Antibody variants against phosphoribosylpyrophosphate synthetase

The target is phosphoribosylpyrophosphate synthetase from Cytophagia: MMKTNEETLSQVMATLNERGYKEQFELTEDGVNALASKQKFKPTDLKIIKKYRFDGMTNPGDESTLYSLESKGGLKGTLVISGDVNSEEHQTVLNQIPEE

The starting antibody Fv, numbered sequentially along each chain: VH: QVQLVQSGAEVKKPGASVKVSCKASGYTFTFYDLNWMRQAPGQGLEWMGWINPYSGKTTYADKFQGRVTFTLDTSISTAYMELSRLRSDDTAVYYCARNSNGLIWGAYWGQGTLVTVSS VL: DVVMTQSPLSLPVTLGQPASISCRSSQSLLKRYNIILLHWYLQKPGQSPQLLIYLVLLRFSGVPDRFSGSGSGTDFTLKISRVEAEDVGVYYCMQALQGRATFGQGTKLEIK

All structures and binding effects here are computed, and confirming them would take experiments.

1. What happens when the light chain takes N to K at position 34, in CDR-L1, and L to F at position 57, in CDR-L2? Predicted binding is about the same, so the starting design remains the baseline for comparison. Light N34 only grazes target T8, L9 and F54, whereas the lysine forms a salt bridge with target E6 and rests against T8. Light F57 lies on target S10, as the leucine does. The new charge pair brings no net gain in this combination.

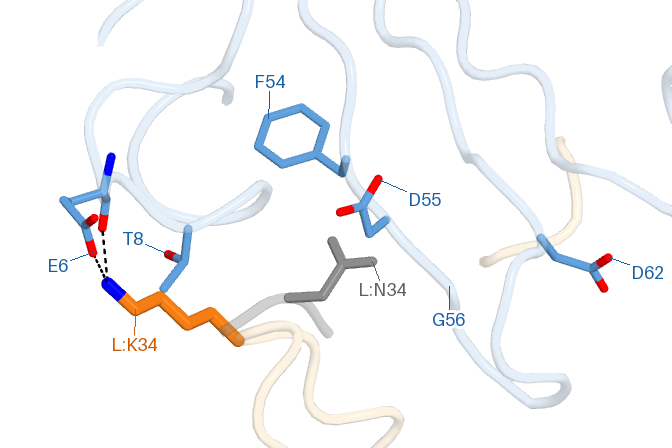
Light N to K at position 34, with the old side chain in gray, the new one in orange, and target residues including E6, T8 and F54 in blue. The close-ups each come from a single predicted structure, whose polar contacts are dashed; some don't hold up in repeat predictions, and the text doesn't count them.

2. Does removing that side chain, with N to G at light position 34, make a difference? The variant ranks about level with the baseline and is not kept. Glycine makes only faint contact with target T8 and L9, much like asparagine, which suggests that the asparagine side chain contributes little.

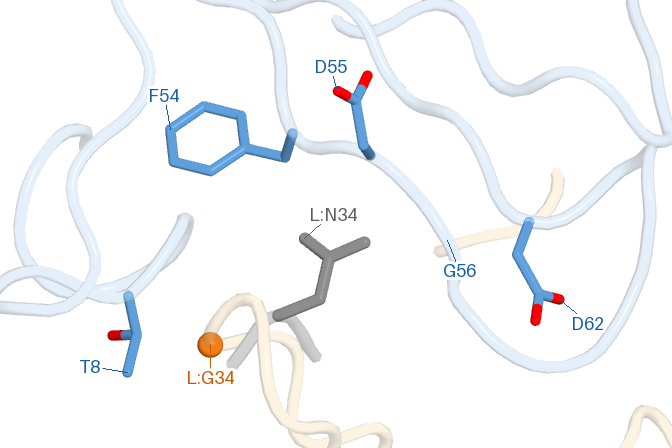
Light N to G at position 34, near target T8, F54 and D55.

3. How does a larger residue fare in CDR-L2, with L to Y at light position 55? The ranking hardly moves, and leucine stays. Where leucine skims target L9 and S10, tyrosine packs against both, reaches M13, and makes a backbone hydrogen bond to S10. However, heavy L103 loses contact with target V80, and light L58 with target S10, so gains and losses may cancel.

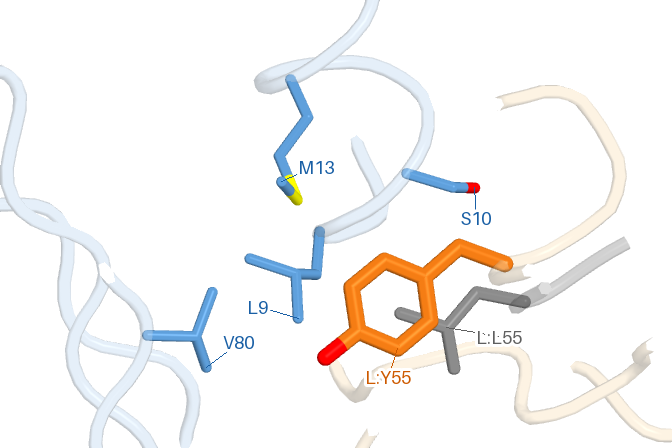
Light L to Y at position 55, with target L9, S10, M13 and V80.

4. What about pairing Y to K at light position 33 with N to G at light position 34? Predicted binding is essentially unchanged, and neither substitution is carried forward. Light Y33 brushes target M2 and M57, while the lysine brushes T8 and D55. The glycine retains only a slight touch on target T8. One set of marginal contacts seems to replace another.

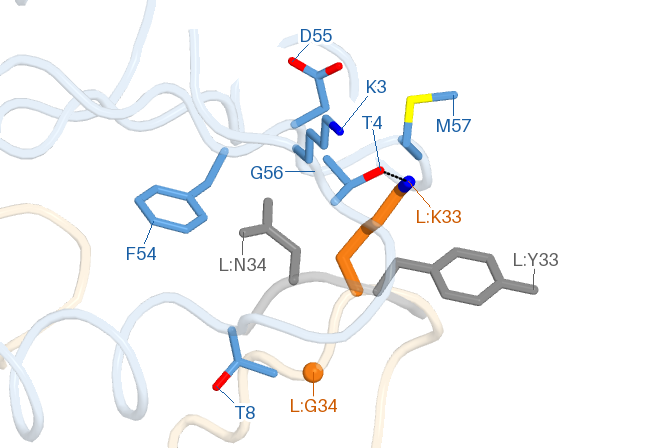
Light Y to K at position 33 and N to G at position 34, near target T8, D55 and M57.

5. What does N to R at light position 34 do? This variant is predicted to bind better and becomes the baseline. In place of asparagine's glancing contacts, arginine lies against target E7 and hydrogen bonds to its backbone, while the main chain at light position 34 bonds to that of target L9. Heavy Y54 and S55 also gain contact with target V85. Arginine's length and several hydrogen bond donors may suit this acidic loop.

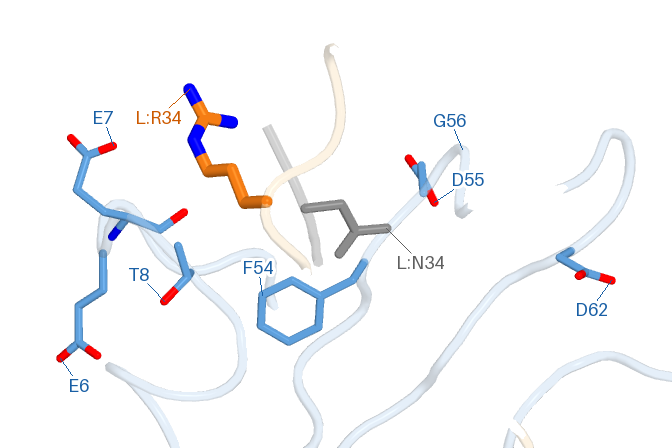
Light N to R at position 34, with target E6, E7, T8 and F54.

6. How does CDR-H3 respond to G to Q at heavy position 102? The variant ranks lower, so glycine stays. Glycine makes a backbone hydrogen bond to target S82, which glutamine replaces with simple packing. Heavy Y54 also loses contact with target V85 and N86, and heavy S55 with target V85. A side chain here may disturb how the loop sits against the target strand.

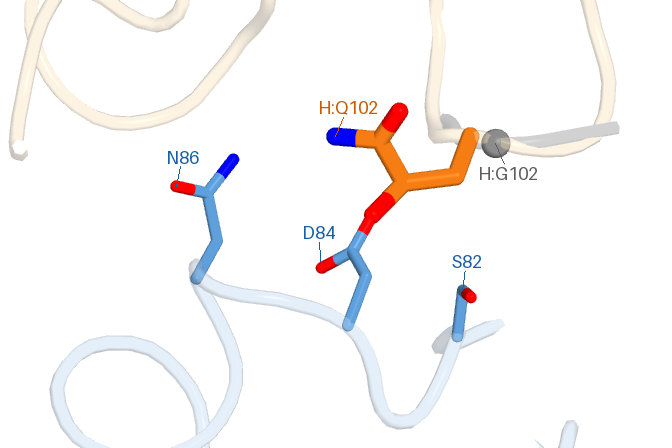
Heavy G to Q at position 102, beside target S82, D84 and N86.

7. With light R34 in place, what is the effect of L to Y at light position 55? Predicted binding is weaker, and the baseline stands. Tyrosine again covers target L9, S10 and M13, but the backbone hydrogen bond that leucine now makes to S10 is lost. Heavy G102 gains a backbone bond to target V80 and light Y54 meets target M13, while heavy L103 leaves target V80 and heavy Y54 and S55 leave target V85. In both backgrounds, the ring seems to gain local contact at its neighbors' expense.

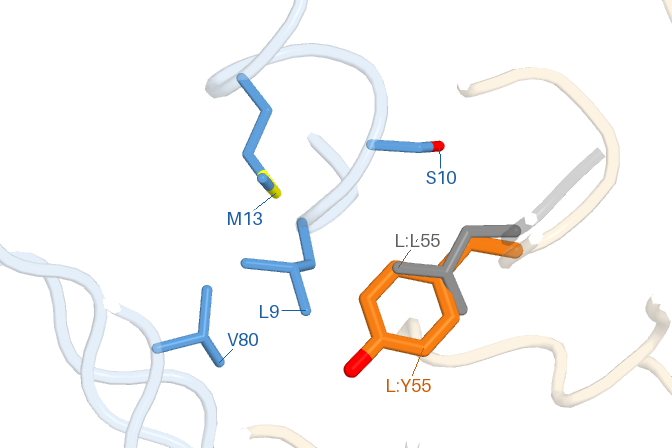
Light L to Y at position 55, among target L9, S10, M13 and V80.

8. What follows from shortening a CDR-H3 side chain, with N to S at heavy position 101? The substitution is predicted to stabilize the complex and joins the baseline. Asparagine sits against target V80, which serine scarcely reaches. The contacts of heavy Y54 with target V85 and N86, and of heavy S55 with target V85, also disappear. These contacts do not explain the gain, though a smaller polar group may be easier to accommodate beside a hydrophobic valine.

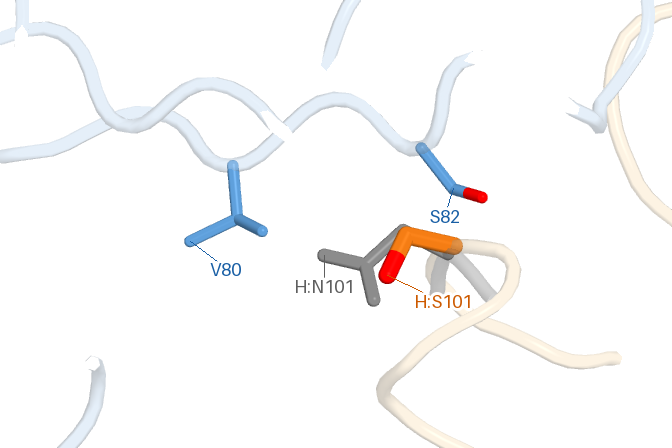
Heavy N to S at position 101, with target V80 and S82.

9. Where does a variant land with T to S at heavy position 28, in CDR-H1, and R to G at light position 34? It ranks lower and is set aside. Serine preserves threonine's packing on target E29 and its hydrogen bond to that residue's backbone. Glycine keeps the main-chain bond to target L9 but gives up arginine's contacts, now with E6 and T8. New contacts elsewhere with target S64, M57 and M13 do not compensate. The missing arginine is a plausible cause, but this pair cannot establish it.

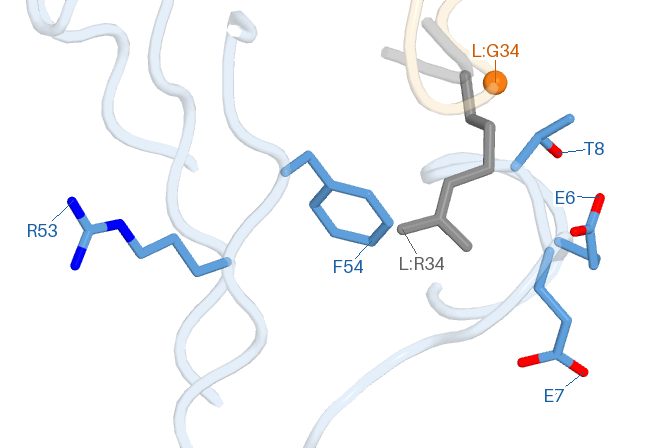
Light R to G at position 34, near target E6, E7 and T8.

10. What if two hydroxyl groups go, through T to V at heavy position 28 and Y to F at light position 54, in the framework? Predicted binding is far weaker, and the baseline is retained. Valine still touches target E29 but cannot hydrogen bond to its backbone. Phenylalanine packs against target M13 and Q24 but lacks tyrosine's hydrogen bond to Q24. Heavy Y54 also loses contact with target E89. Similar shape apparently does not replace the polar bonds, although each substitution's share is unknown.

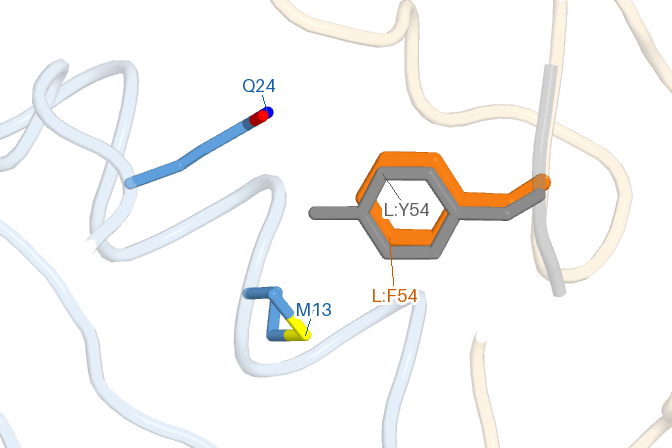
Light Y to F at position 54, with target M13 and Q24.

11. How does a flexible, nonpolar side chain do in CDR-H3, with G to M at heavy position 102? The variant is predicted to bind far worse and is dropped. In this baseline glycine only skims target S82, whereas methionine packs against it and makes a backbone hydrogen bond to it. Heavy Y32, though, loses its packing on target E26. The local contacts do not account for the drop, but the glutamine and methionine results together suggest that the loop needs glycine's small size or backbone freedom.

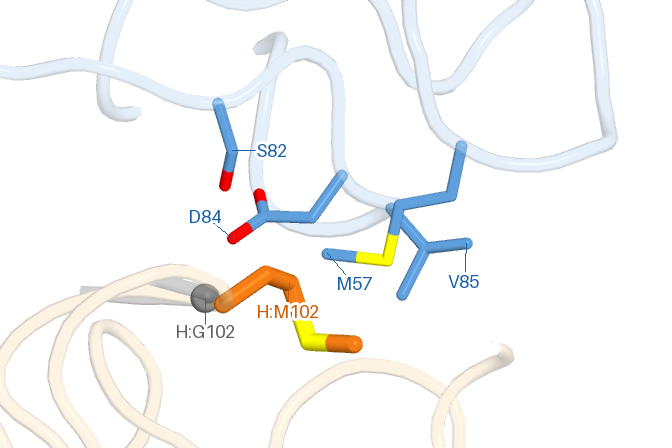
Heavy G to M at position 102, near target M57, S82, D84 and V85.

12. What comes of replacing two CDR-H1 rings, with F to L at heavy position 31 and Y to N at heavy position 32? Together they are predicted to destabilize the complex greatly, so both rings stay. Heavy F31 nestles among target L27, T28, E29, E89, H90 and V93, and of these leucine packs only against T28. Heavy Y32 lies on target E26 and bonds to the backbone of L27, while asparagine merely grazes E26 and N86. Heavy T28 and T30 also lose their hydrogen bonds to target E29 and E89, suggesting that one or both rings help seat the whole loop.

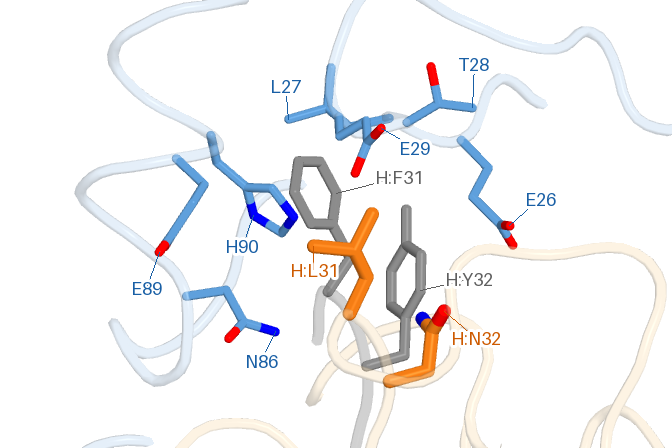
Heavy F to L at position 31 and Y to N at position 32, with target E26, L27, T28, E89 and H90.

13. What happens on restoring the starting residue, with R to N at light position 34? The variant ranks far lower, and arginine stays. Asparagine touches target T8 but loses both the contact with E6 and the main-chain bond to L9. Light Y33 also comes away from target M57, and heavy Y32 from target E26. This agrees with variant 5 and suggests that arginine's reach helps hold this edge of the interface.

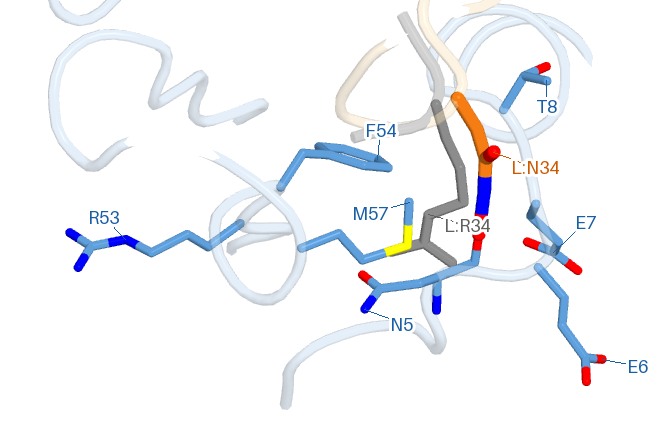
Light R to N at position 34, near target E6, E7, T8 and M57.

14. And R to G at light position 34, on its own? It is predicted to bind worse, leaving the baseline as it is. Glycine has only faint contact with target T8 and L9, without arginine's packing on E6 or the bond to L9. Light I35 loses target F54, and heavy Y32 loses its packing on target E26. Removing arginine is thus enough to give a decline like that of variant 9.

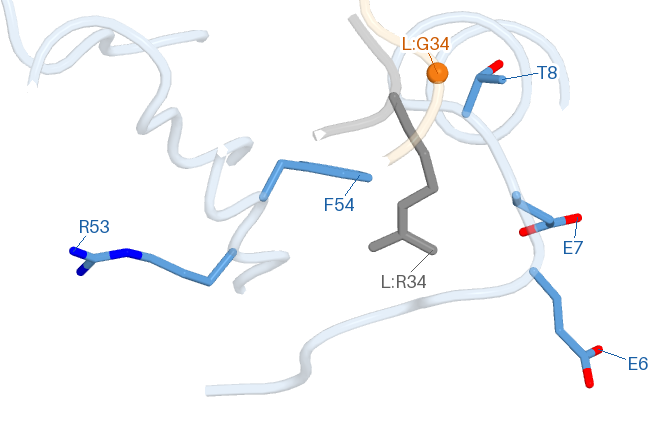
Light R to G at position 34, with target E6, T8, R53 and F54.

15. What does exchanging a ring for a positive charge do, with F to R at heavy position 31? Predicted binding is much weaker, so phenylalanine is kept. Its ring spans target L27 to E29 and the helix bearing E89, H90 and V93. The arginine cannot be placed reliably in the model, so its contacts are unknown. Despite the nearby glutamates, this site probably prefers a broad hydrophobic ring to a charged group.

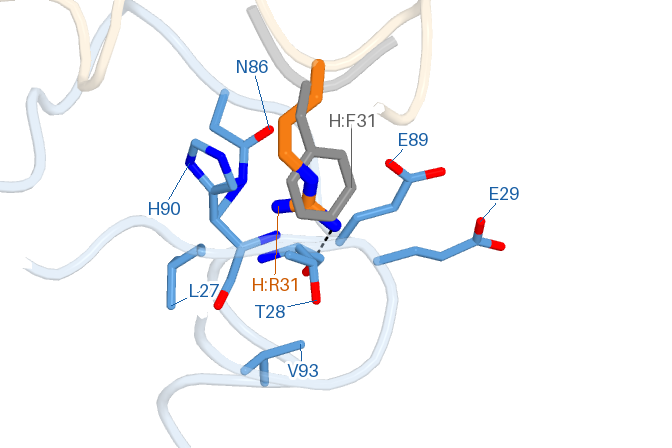
Heavy F to R at position 31, with target L27, E29, E89, H90 and V93.

16. How do two lysines fare, with T to K at heavy position 28 and Y to K at light position 33? The variant ranks higher, and both enter the baseline. Heavy K28 gives up threonine's hydrogen bond to the backbone of target E29, but keeps the packing and forms salt bridges with E29 and E89. Light K33 touches only target M57, where tyrosine covers D55, G56 and M57. The charge pairs offer a plausible explanation, but neither substitution is tested alone.

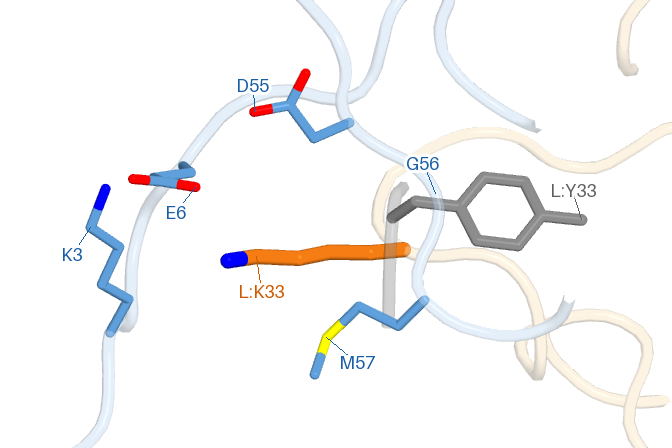
Light Y to K at position 33, near target D55, G56 and M57.

17. What is the effect of K to T at heavy position 28 together with Y to F at heavy position 32? The pair is predicted to destabilize the complex and is not adopted. Threonine rests on target E29 without either salt bridge. Phenylalanine still lies on target E26 but has no hydroxyl to bond to the backbone of L27, and heavy Y108 loses its hydrogen bond to target E26. The lost polar contacts probably matter, though either substitution or both could be responsible.

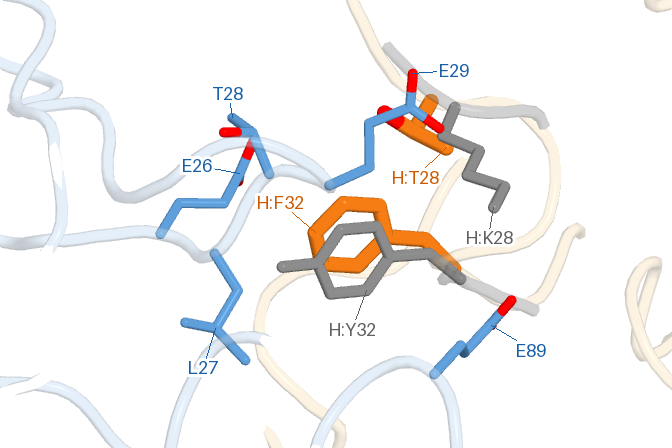
Heavy K to T at position 28 and Y to F at position 32, with target E26, L27, E29 and E89.

The best design overall is variant 16, which is predicted to bind far better than the start. It carries T to K at heavy position 28, N to S at heavy position 101, Y to K at light position 33 and N to R at light position 34.

Its sequence is: VH: QVQLVQSGAEVKKPGASVKVSCKASGYKFTFYDLNWMRQAPGQGLEWMGWINPYSGKTTYADKFQGRVTFTLDTSISTAYMELSRLRSDDTAVYYCARNSSGLIWGAYWGQGTLVTVSS VL: DVVMTQSPLSLPVTLGQPASISCRSSQSLLKRKRIILLHWYLQKPGQSPQLLIYLVLLRFSGVPDRFSGSGSGTDFTLKISRVEAEDVGVYYCMQALQGRATFGQGTKLEIK

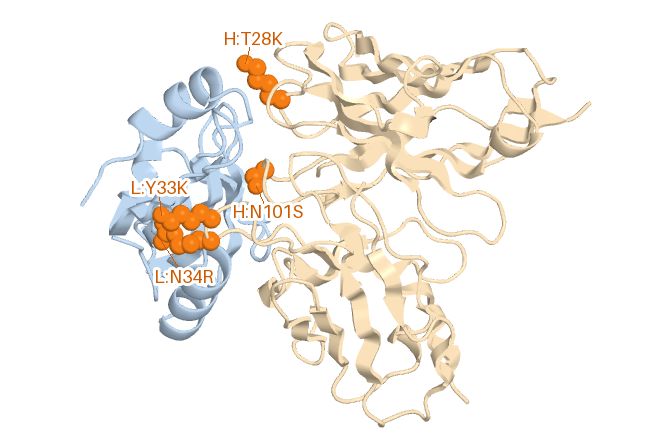
The whole final complex, with the target in pale blue, the antibody in pale orange, and the side chains that differ from the start as orange spheres.

Against this target, the predictions favor an aromatic CDR-H1 supported by partners for the surrounding glutamates. Heavy F31 fits between target L27 to E29 and the helix at E89 and H90, while heavy Y32 supplies both a ring and a hydroxyl. In the final model, heavy K28 pairs with target E29 and E89, and heavy R98, S100 and Y108 converge on target E26. Beside target V80 and S82, small residues are favored: serine at heavy position 101 and glycine at 102.

On the light chain, the predictions favor arginine at position 34, where it reaches target E6 and the nearby backbone. Lysine, tried only alongside another substitution, does not reproduce that gain. Light Y54 hydrogen bonds to target Q24, and the CDR-L2 leucines lie along the target helix at S10 and M13, where larger rings bring no predicted benefit.

The predictions argue against long side chains at heavy position 102, arginine at heavy position 31, and asparagine or glycine at light position 34. They also disfavor removing both CDR-H1 rings, and paired substitutions that preserve packing while stripping away hydrogen bonds or salt bridges.